# Side-chain substitutions in a minibinder against a DUF1877 protein

The target was a DUF1877 domain-containing protein from *Streptomyces*.

Target sequence: MAVTLLLARISQGYLDAYADAVDPGDPEGAYLARDPPDGWTDLDWSSGALVESARYAGLGPERIAALGVAVGGDPAVDVSFVLPGHPWSAFGRPAAVGPVEVAGIARTLGRIDWSGVMAALPDEDGEAIAALGGVCGPIRDPRAYLSGHFAALRELYERAACHGQLVVLWWD

Starting binder sequence: SEEEIEELEEEVEEVEEEIEEHREPLNELYKKNPGKIAEDYDEEDYEKWQEHMLEIQFLFEKNNQLYVAIFRLQ

This is the structural model for those sequences.
């Protein structure tokens, strides 16, 4: 069974409406995240490798931290109202990134020279995967795989920032 | 504080040790299955790969949170 990381951009109003509707006696009754009204992306298993690629390429701590929050969420954002019976909680607790941090992440991700990050990896696919400690599964063309997911991640955060939105993250 | 940062850095070391425990078996599976994607592994290797990948993803998530906490304290 494949479990992948999903990210969705949502408005504060959507999240507030969900939080207000939560009923411990019917945790699925307030399930709004199954079909979020805005946008989403599936990062597969790339989240660890995206961060490790940035570390391997020698990006500074600000960019590493921004990427880490982008794919892992901000623990300061309270999502404890998402109860254990909710689909976002199936494989651990969901996470979120608030609108102010989303805007900062969007700016920081926009400044990353991702082609430079990919150029730092060894040319051979097996060596590139090994250089990242095998944190992403064996994949064809790791540069294309990671570049596609980074672009999707950056676009998600750019769109969320443009609309003053949050990003919610969960494993599914 | 510097004391808080030191405690978080100790947690990072512990998490990194746990990550390494999963990283080595993942690398061995890659070497055993050159040129294949995980879905092409035989059933036994696929199950091992999936188990280690899930664990390492959760450990990476924890580690990212620790690094963010350290960065914000500086």

All structures and binding effects described here were computed, and experiments would be needed to confirm them.

## Step 1: M53→V

For this binder, M53→V was predicted to hinder binding. M53, in the binder's second helix, had rested against target W45 and V135, whereas valine reached only W45. Binder Q57 gained hydrogen bonds to the backbone of target W45 and G48, apparently without compensating. The lost contact, or the poor fit of a β-branched residue in a helix, may have been responsible.

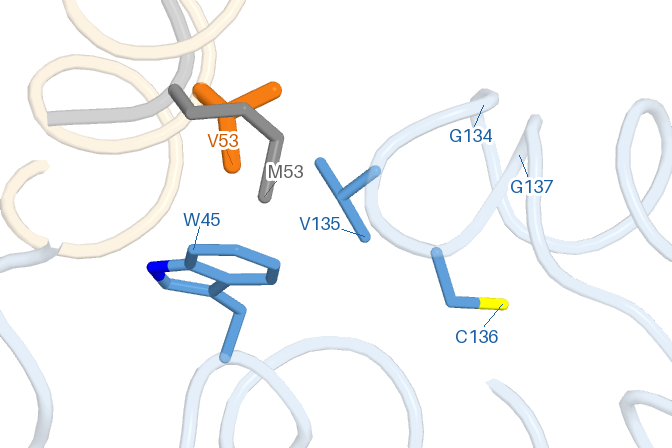
M53→V, with the old side chain in gray, the new in orange, and target W45 and G134 through G137 in blue. Each close-up shows one of several predicted models, with close polar atoms joined by dashes; the description keeps to bonds found in a majority of the models.

## Step 2: L26→R

With L26→R, the binder was expected to bind far more loosely than the parent sequence. L26, in the first helix, had only grazed target G134, and the variant could not be placed with confidence. Its contacts therefore offered no explanation, although a long, charged side chain may have been hard to accommodate in place of leucine.

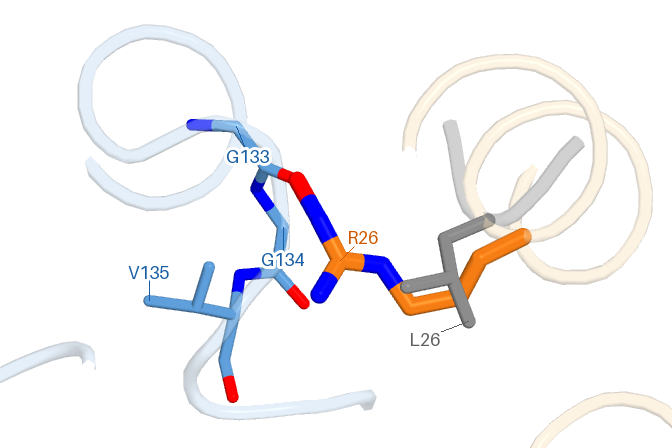
L26→R, shown with target G133, G134 and V135.

## Step 3: I37→V

The sequence containing I37→V was computed to bind more tightly, and it became the parent sequence. In the loop between the binder's helices, isoleucine had touched target I139 and R140, while valine kept only R140. The first helix also changed its contacts: binder L26 and N27 engaged target G134, the latter by a hydrogen bond to its backbone, and binder Y30 exchanged target P138 for G137. The smaller side chain may have let this region settle more favorably.

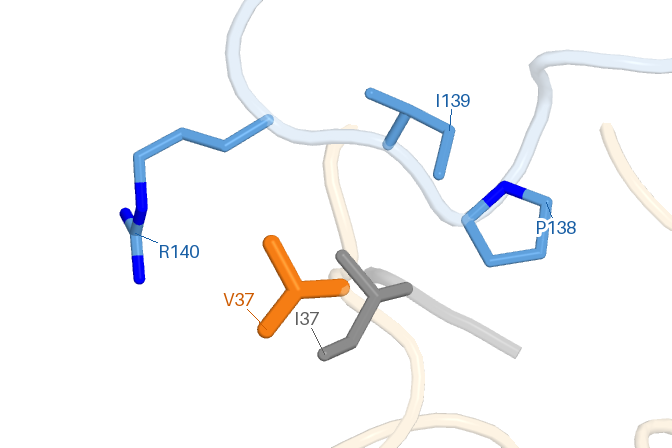
I37→V, shown with target P138, I139 and R140.

## Step 4: I56→M

The next mutation, I56→M, hurt predicted binding. I56, in the binder's second helix, had lain at the fringe of target V135, and methionine merely brushed V135 and G133. Binder F58 also lost contact with target W171. The more flexible side chain seemed to bring no firm packing in return.

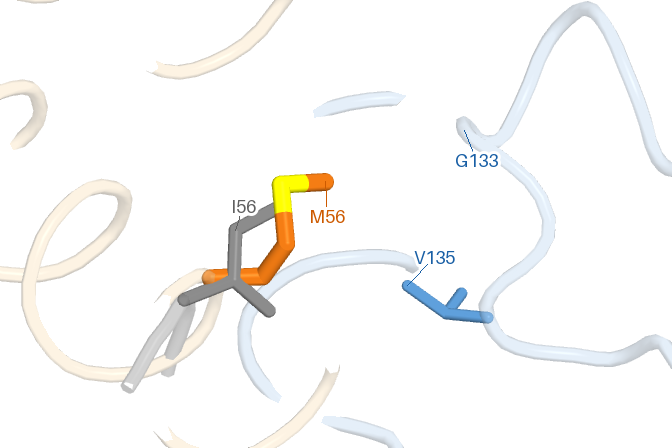
I56→M, shown with target G133 and V135.

## Step 5: Y67→F

Modelling of Y67→F indicated impaired binding. Both rings lay against target R55 from the binder's second helix, so removing the hydroxyl left the local contact intact. Farther away, binder R23 lost a salt bridge to target E52, and binder N27 its hydrogen bond to target G134. How the hydroxyl influenced those sites was unclear.

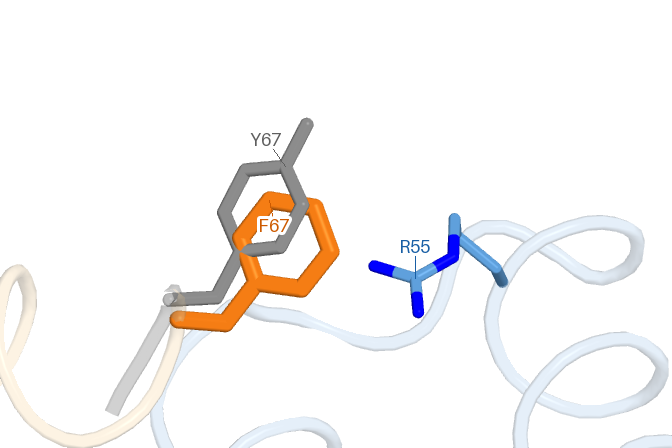
Y67→F, shown with target R55.

## Step 6: Y46→F

It appeared that Y46→F left predicted affinity about where it was, and the mutation was not retained. Either ring at this position in the second helix met target P138. Aromatic faces pack well against proline, which suggested that the hydroxyl added little here.

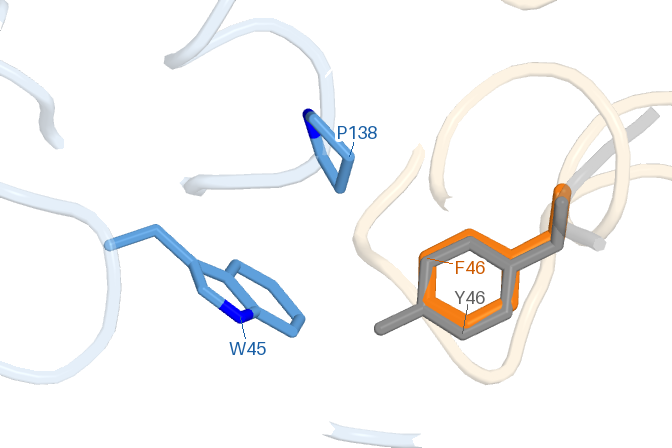
Y46→F, shown with target W45 and P138.

## Step 7: Q65→H

In this binder, Q65→H was predicted to help binding, and it joined I37→V in the parent sequence. Glutamine had scarcely reached target G72 from the second helix. Histidine formed a hydrogen bond to the G72 backbone and rested against G72 and P75. A flat, polar ring plausibly suited this patch, where glycine leaves the backbone accessible and proline offers a nonpolar surface. Elsewhere, a salt bridge formed between binder D40 and target R140, while that between binder R23 and target E52 disappeared.

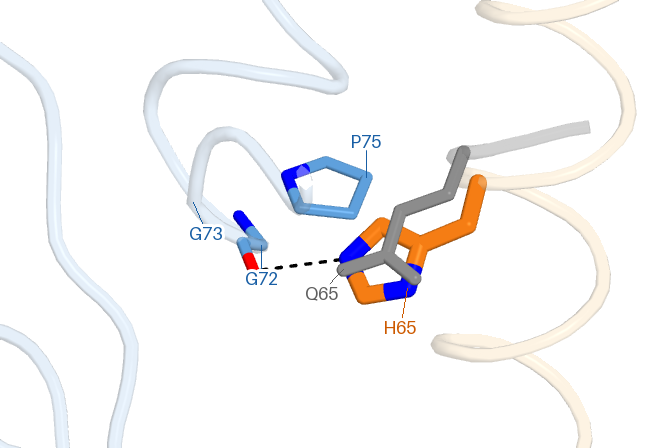
Q65→H, shown with target G72, G73 and P75.

## Step 8: Q50→E + L54→I

With Q50→E + L54→I, binding was expected to be much looser than for the parent sequence. Both positions in the second helix kept their target partners, W45 for residue 50 and V3 for residue 54. However, binder Q57, F58 and H65 lost packing against target W45, R93 and G72, respectively. The added charge or the β-branching may have disturbed the seating of the helix, but this step could not separate them.

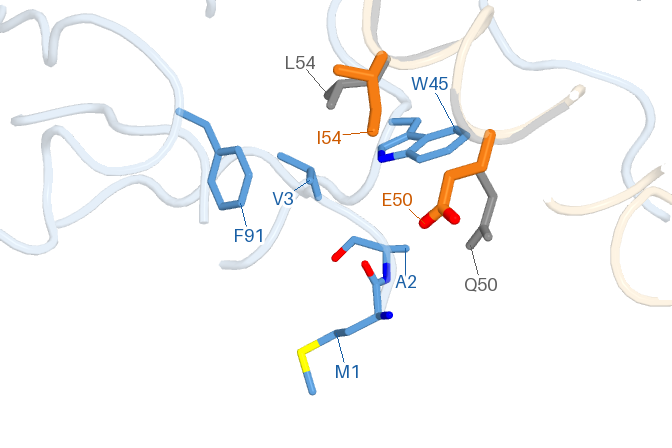
Q50→E + L54→I, shown with target M1, A2, V3, W45 and F91.

## Step 9: K36→M

The sequence containing K36→M bound more loosely in the predictions. The binder's loop lysine had only skirted target P138, and methionine made similarly marginal contact with P138 and R140. The salt bridge from binder D40 to target R140 was lost. A charged residue had perhaps been traded for a hydrophobic one with nowhere to bury itself.

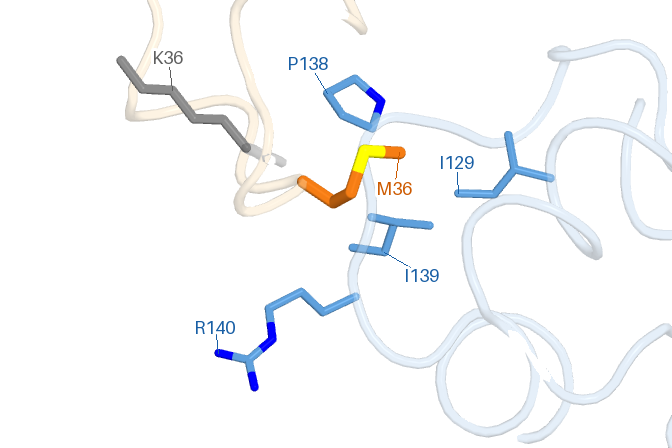
K36→M, shown with target I129, P138, I139 and R140.

## Step 10: M53→N + E61→Q

The paired mutations M53→N + E61→Q, both in the second helix, helped predicted binding and were carried forward. Binder E61 had formed a salt bridge with target R93 and a hydrogen bond to target W171. Glutamine gave up the bridge, kept the W171 bond, and both touched target G72 and hydrogen-bonded to its backbone. Unlike a carboxylate, an amide can donate as well as accept hydrogen bonds, which may have suited this site.

At position 53, methionine had by now been contacting target W45, C136 and G137, whereas asparagine kept only W45. Valine had also been confined to W45, so reduced reach alone did not decide the outcome. Neither mutation could be credited individually.

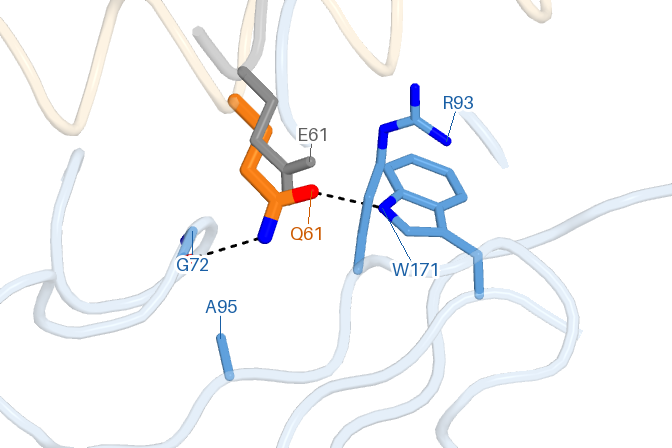
E61→Q, shown with target G72, R93, A95 and W171.

## Step 11: A38→L

For A38→L, the model returned impaired binding. The binder's loop kept its backbone hydrogen bond to target P138, and leucine added side-chain packing on that proline. Binder Y46, however, lost P138, while binder Y30 moved onto it from target I129 and G137. The larger residue may have crowded a site that its neighbors already filled.

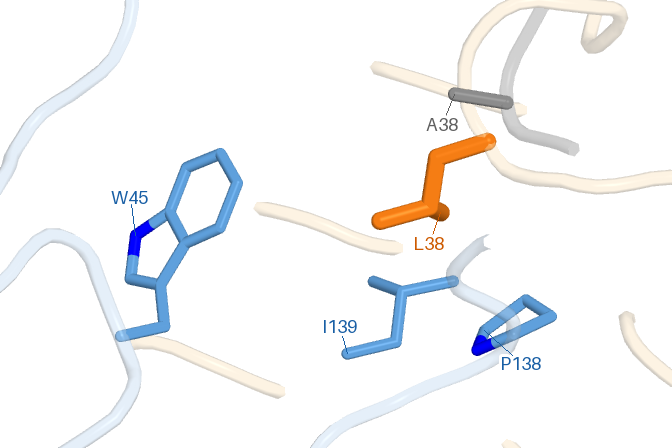
A38→L, shown with target W45, P138 and I139.

## Step 12: A38→L + F58→I

The combination A38→L + F58→I appeared to leave computed affinity far lower. Binder L38 again added packing on target P138. In the second helix, F58 had spanned target F91, R93 and W171, whereas isoleucine touched only W171. Because A38→L alone had cost less, removal of the ring probably accounted for the additional loss.

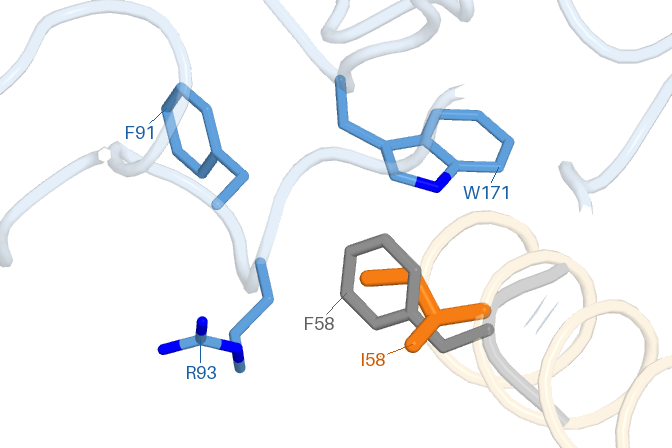
F58→I, shown with target F91, R93 and W171.

## Step 13: Q50→E

On its own, Q50→E was predicted to hinder binding. Binder Q50 had no stable partner in this parent sequence, and glutamate only brushed target M1, A2 and V3. A negative charge near these nonpolar side chains, with no salt bridge to offset it, may have been unfavorable. The penalty was smaller than in step 8, hinting that L54→I had contributed there, although the parent sequences differed.

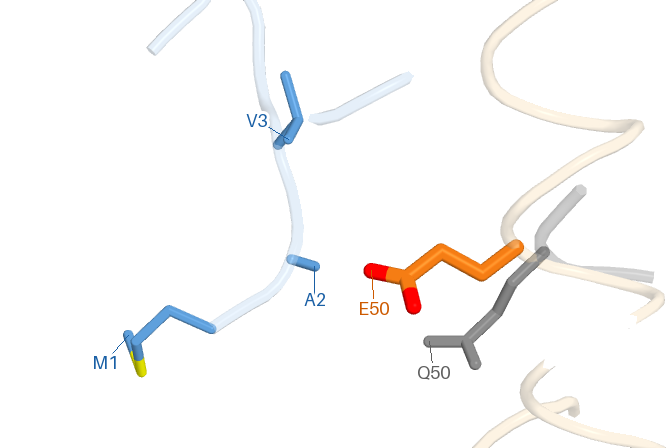
Q50→E, shown with target M1, A2 and V3.

## Step 14: F58→I

With F58→I alone, the binder was expected to bind far more weakly than the parent sequence. Isoleucine kept no persistent contact with target F91, R93 or W171, and binder N53 and Q57 also lost their packing on target W45. A phenyl ring can lie against both aromatic residues and the flat end of an arginine, a role that the shorter aliphatic side chain apparently could not fill.

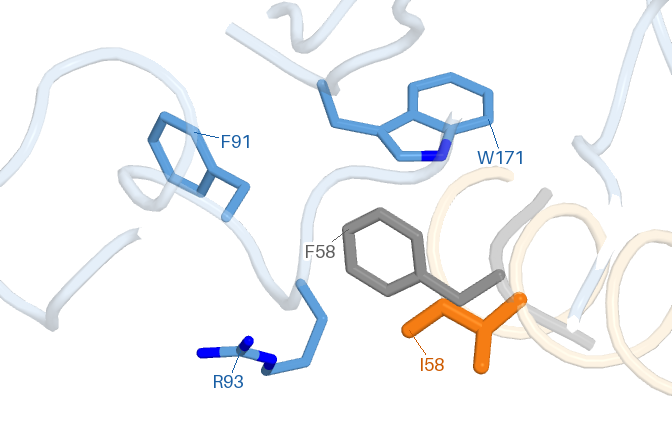
F58→I, shown with target F91, R93 and W171.

## Step 15: D40→E

The sequence containing D40→E was modelled as binding more loosely. Binder D40, in the loop, no longer had a consistent target contact, and the longer glutamate reached target R140 to form a salt bridge. Meanwhile, binder Y30, Y46 and W49 lost contact with target G137, P138 and V135, respectively. The ion pair may have been worth less than the packing it accompanied the loss of.

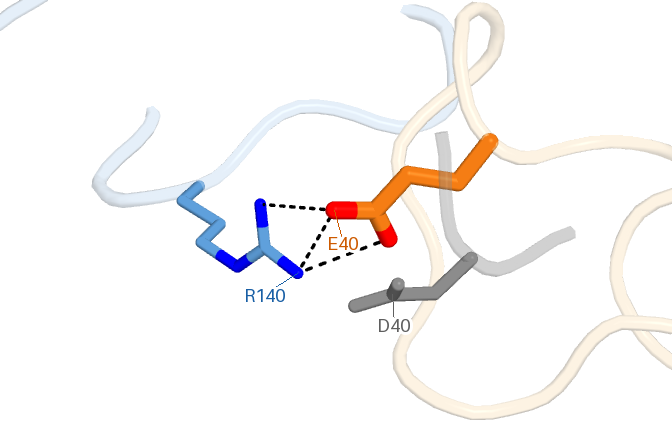
D40→E, shown with target R140.

## Step 16: Q50→E + F58→I

Taken together, Q50→E + F58→I hurt predicted binding severely. Binder E50 now touched target A2 and hydrogen-bonded to its backbone, but binder I58 retained only target W171, losing F91 and R93. Each mutation had been unfavorable alone, and the new bond near the target's N-terminus did not rescue the pair.

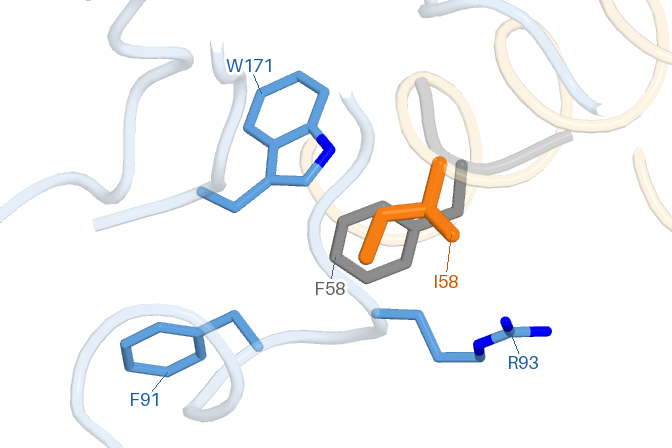
F58→I, shown with target F91, R93 and W171.

## Step 17: Q61→N

Modelling of Q61→N indicated greatly impaired binding. Binder Q61 had linked target W171 and the G72 backbone through hydrogen bonds. Asparagine, with the same amide but one methylene fewer, made neither bond and only skimmed target V71 and G72. The site thus appeared to require sufficient reach as well as polarity.

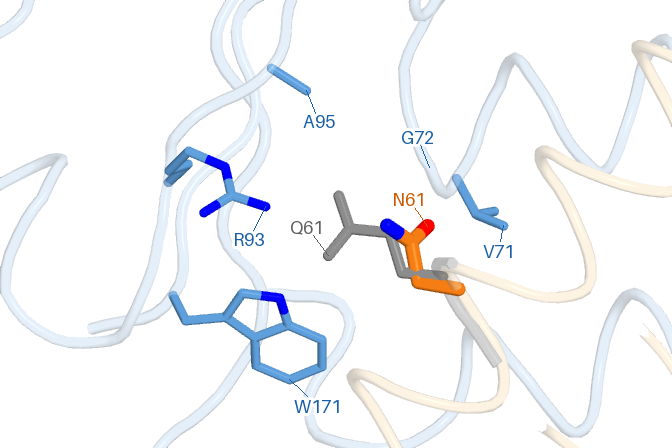
Q61→N, shown with target V71, G72, R93, A95 and W171.

## The resulting design and the target's preferences

The best design came from step 10 and carried I37→V + M53→N + E61→Q + Q65→H. It was predicted to bind far better than the starting sequence, and its interface was modelled with confidence.

Final binder sequence: SEEEIEELEEEVEEVEEEIEEHREPLNELYKKNPGKVAEDYDEEDYEKWQEHNLEIQFLFQKNNHLYVAIFRLQ

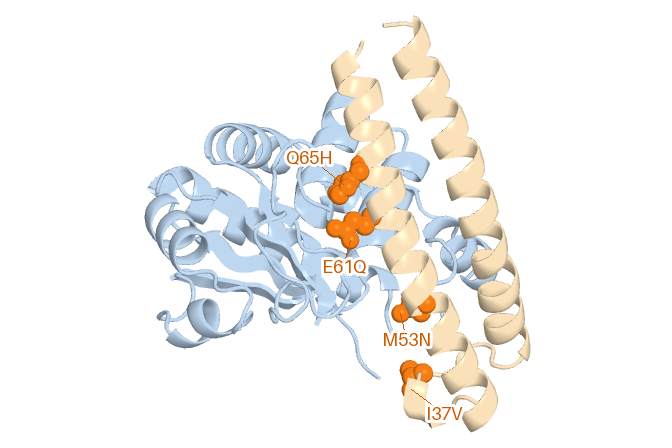
The final complex, with the target in pale blue, the binder in pale orange and the side chains that differ from the start as orange spheres.

The predictions favored a binder whose second helix carried most of the interface. The clearest preferences were for an aromatic ring at position 58, against target F91, R93 and W171, and a polar side chain at 61 long enough to reach target W171, with glutamine also bonding to G72. Histidine was favored at 65, where it finally hydrogen-bonded to the backbone of target G72 and G73 and rested on P75. Tyrosine was preferred to phenylalanine at 67, whereas either served at 46. Asparagine at 53 was supported only in combination with Q61.

Other contacts along this helix were modelled but never tested by mutation. Binder W49 and Q57 met target W45, binder F60, V68 and F71 packed against the target's helices, and binder R72 formed salt bridges with target D74 and E101.

In the binder's loop, beside target P138 through R140, the predictions favored small side chains, namely valine at 37 and alanine at 38. Across the binder, they disfavored arginine at 26, glutamate at 40 or 50, methionine at 36 or 56, and valine at 53. An added contact was no guarantee of better predicted binding, and removing the ring at 58 or shortening the side chain at 61 were among the changes most clearly to be avoided.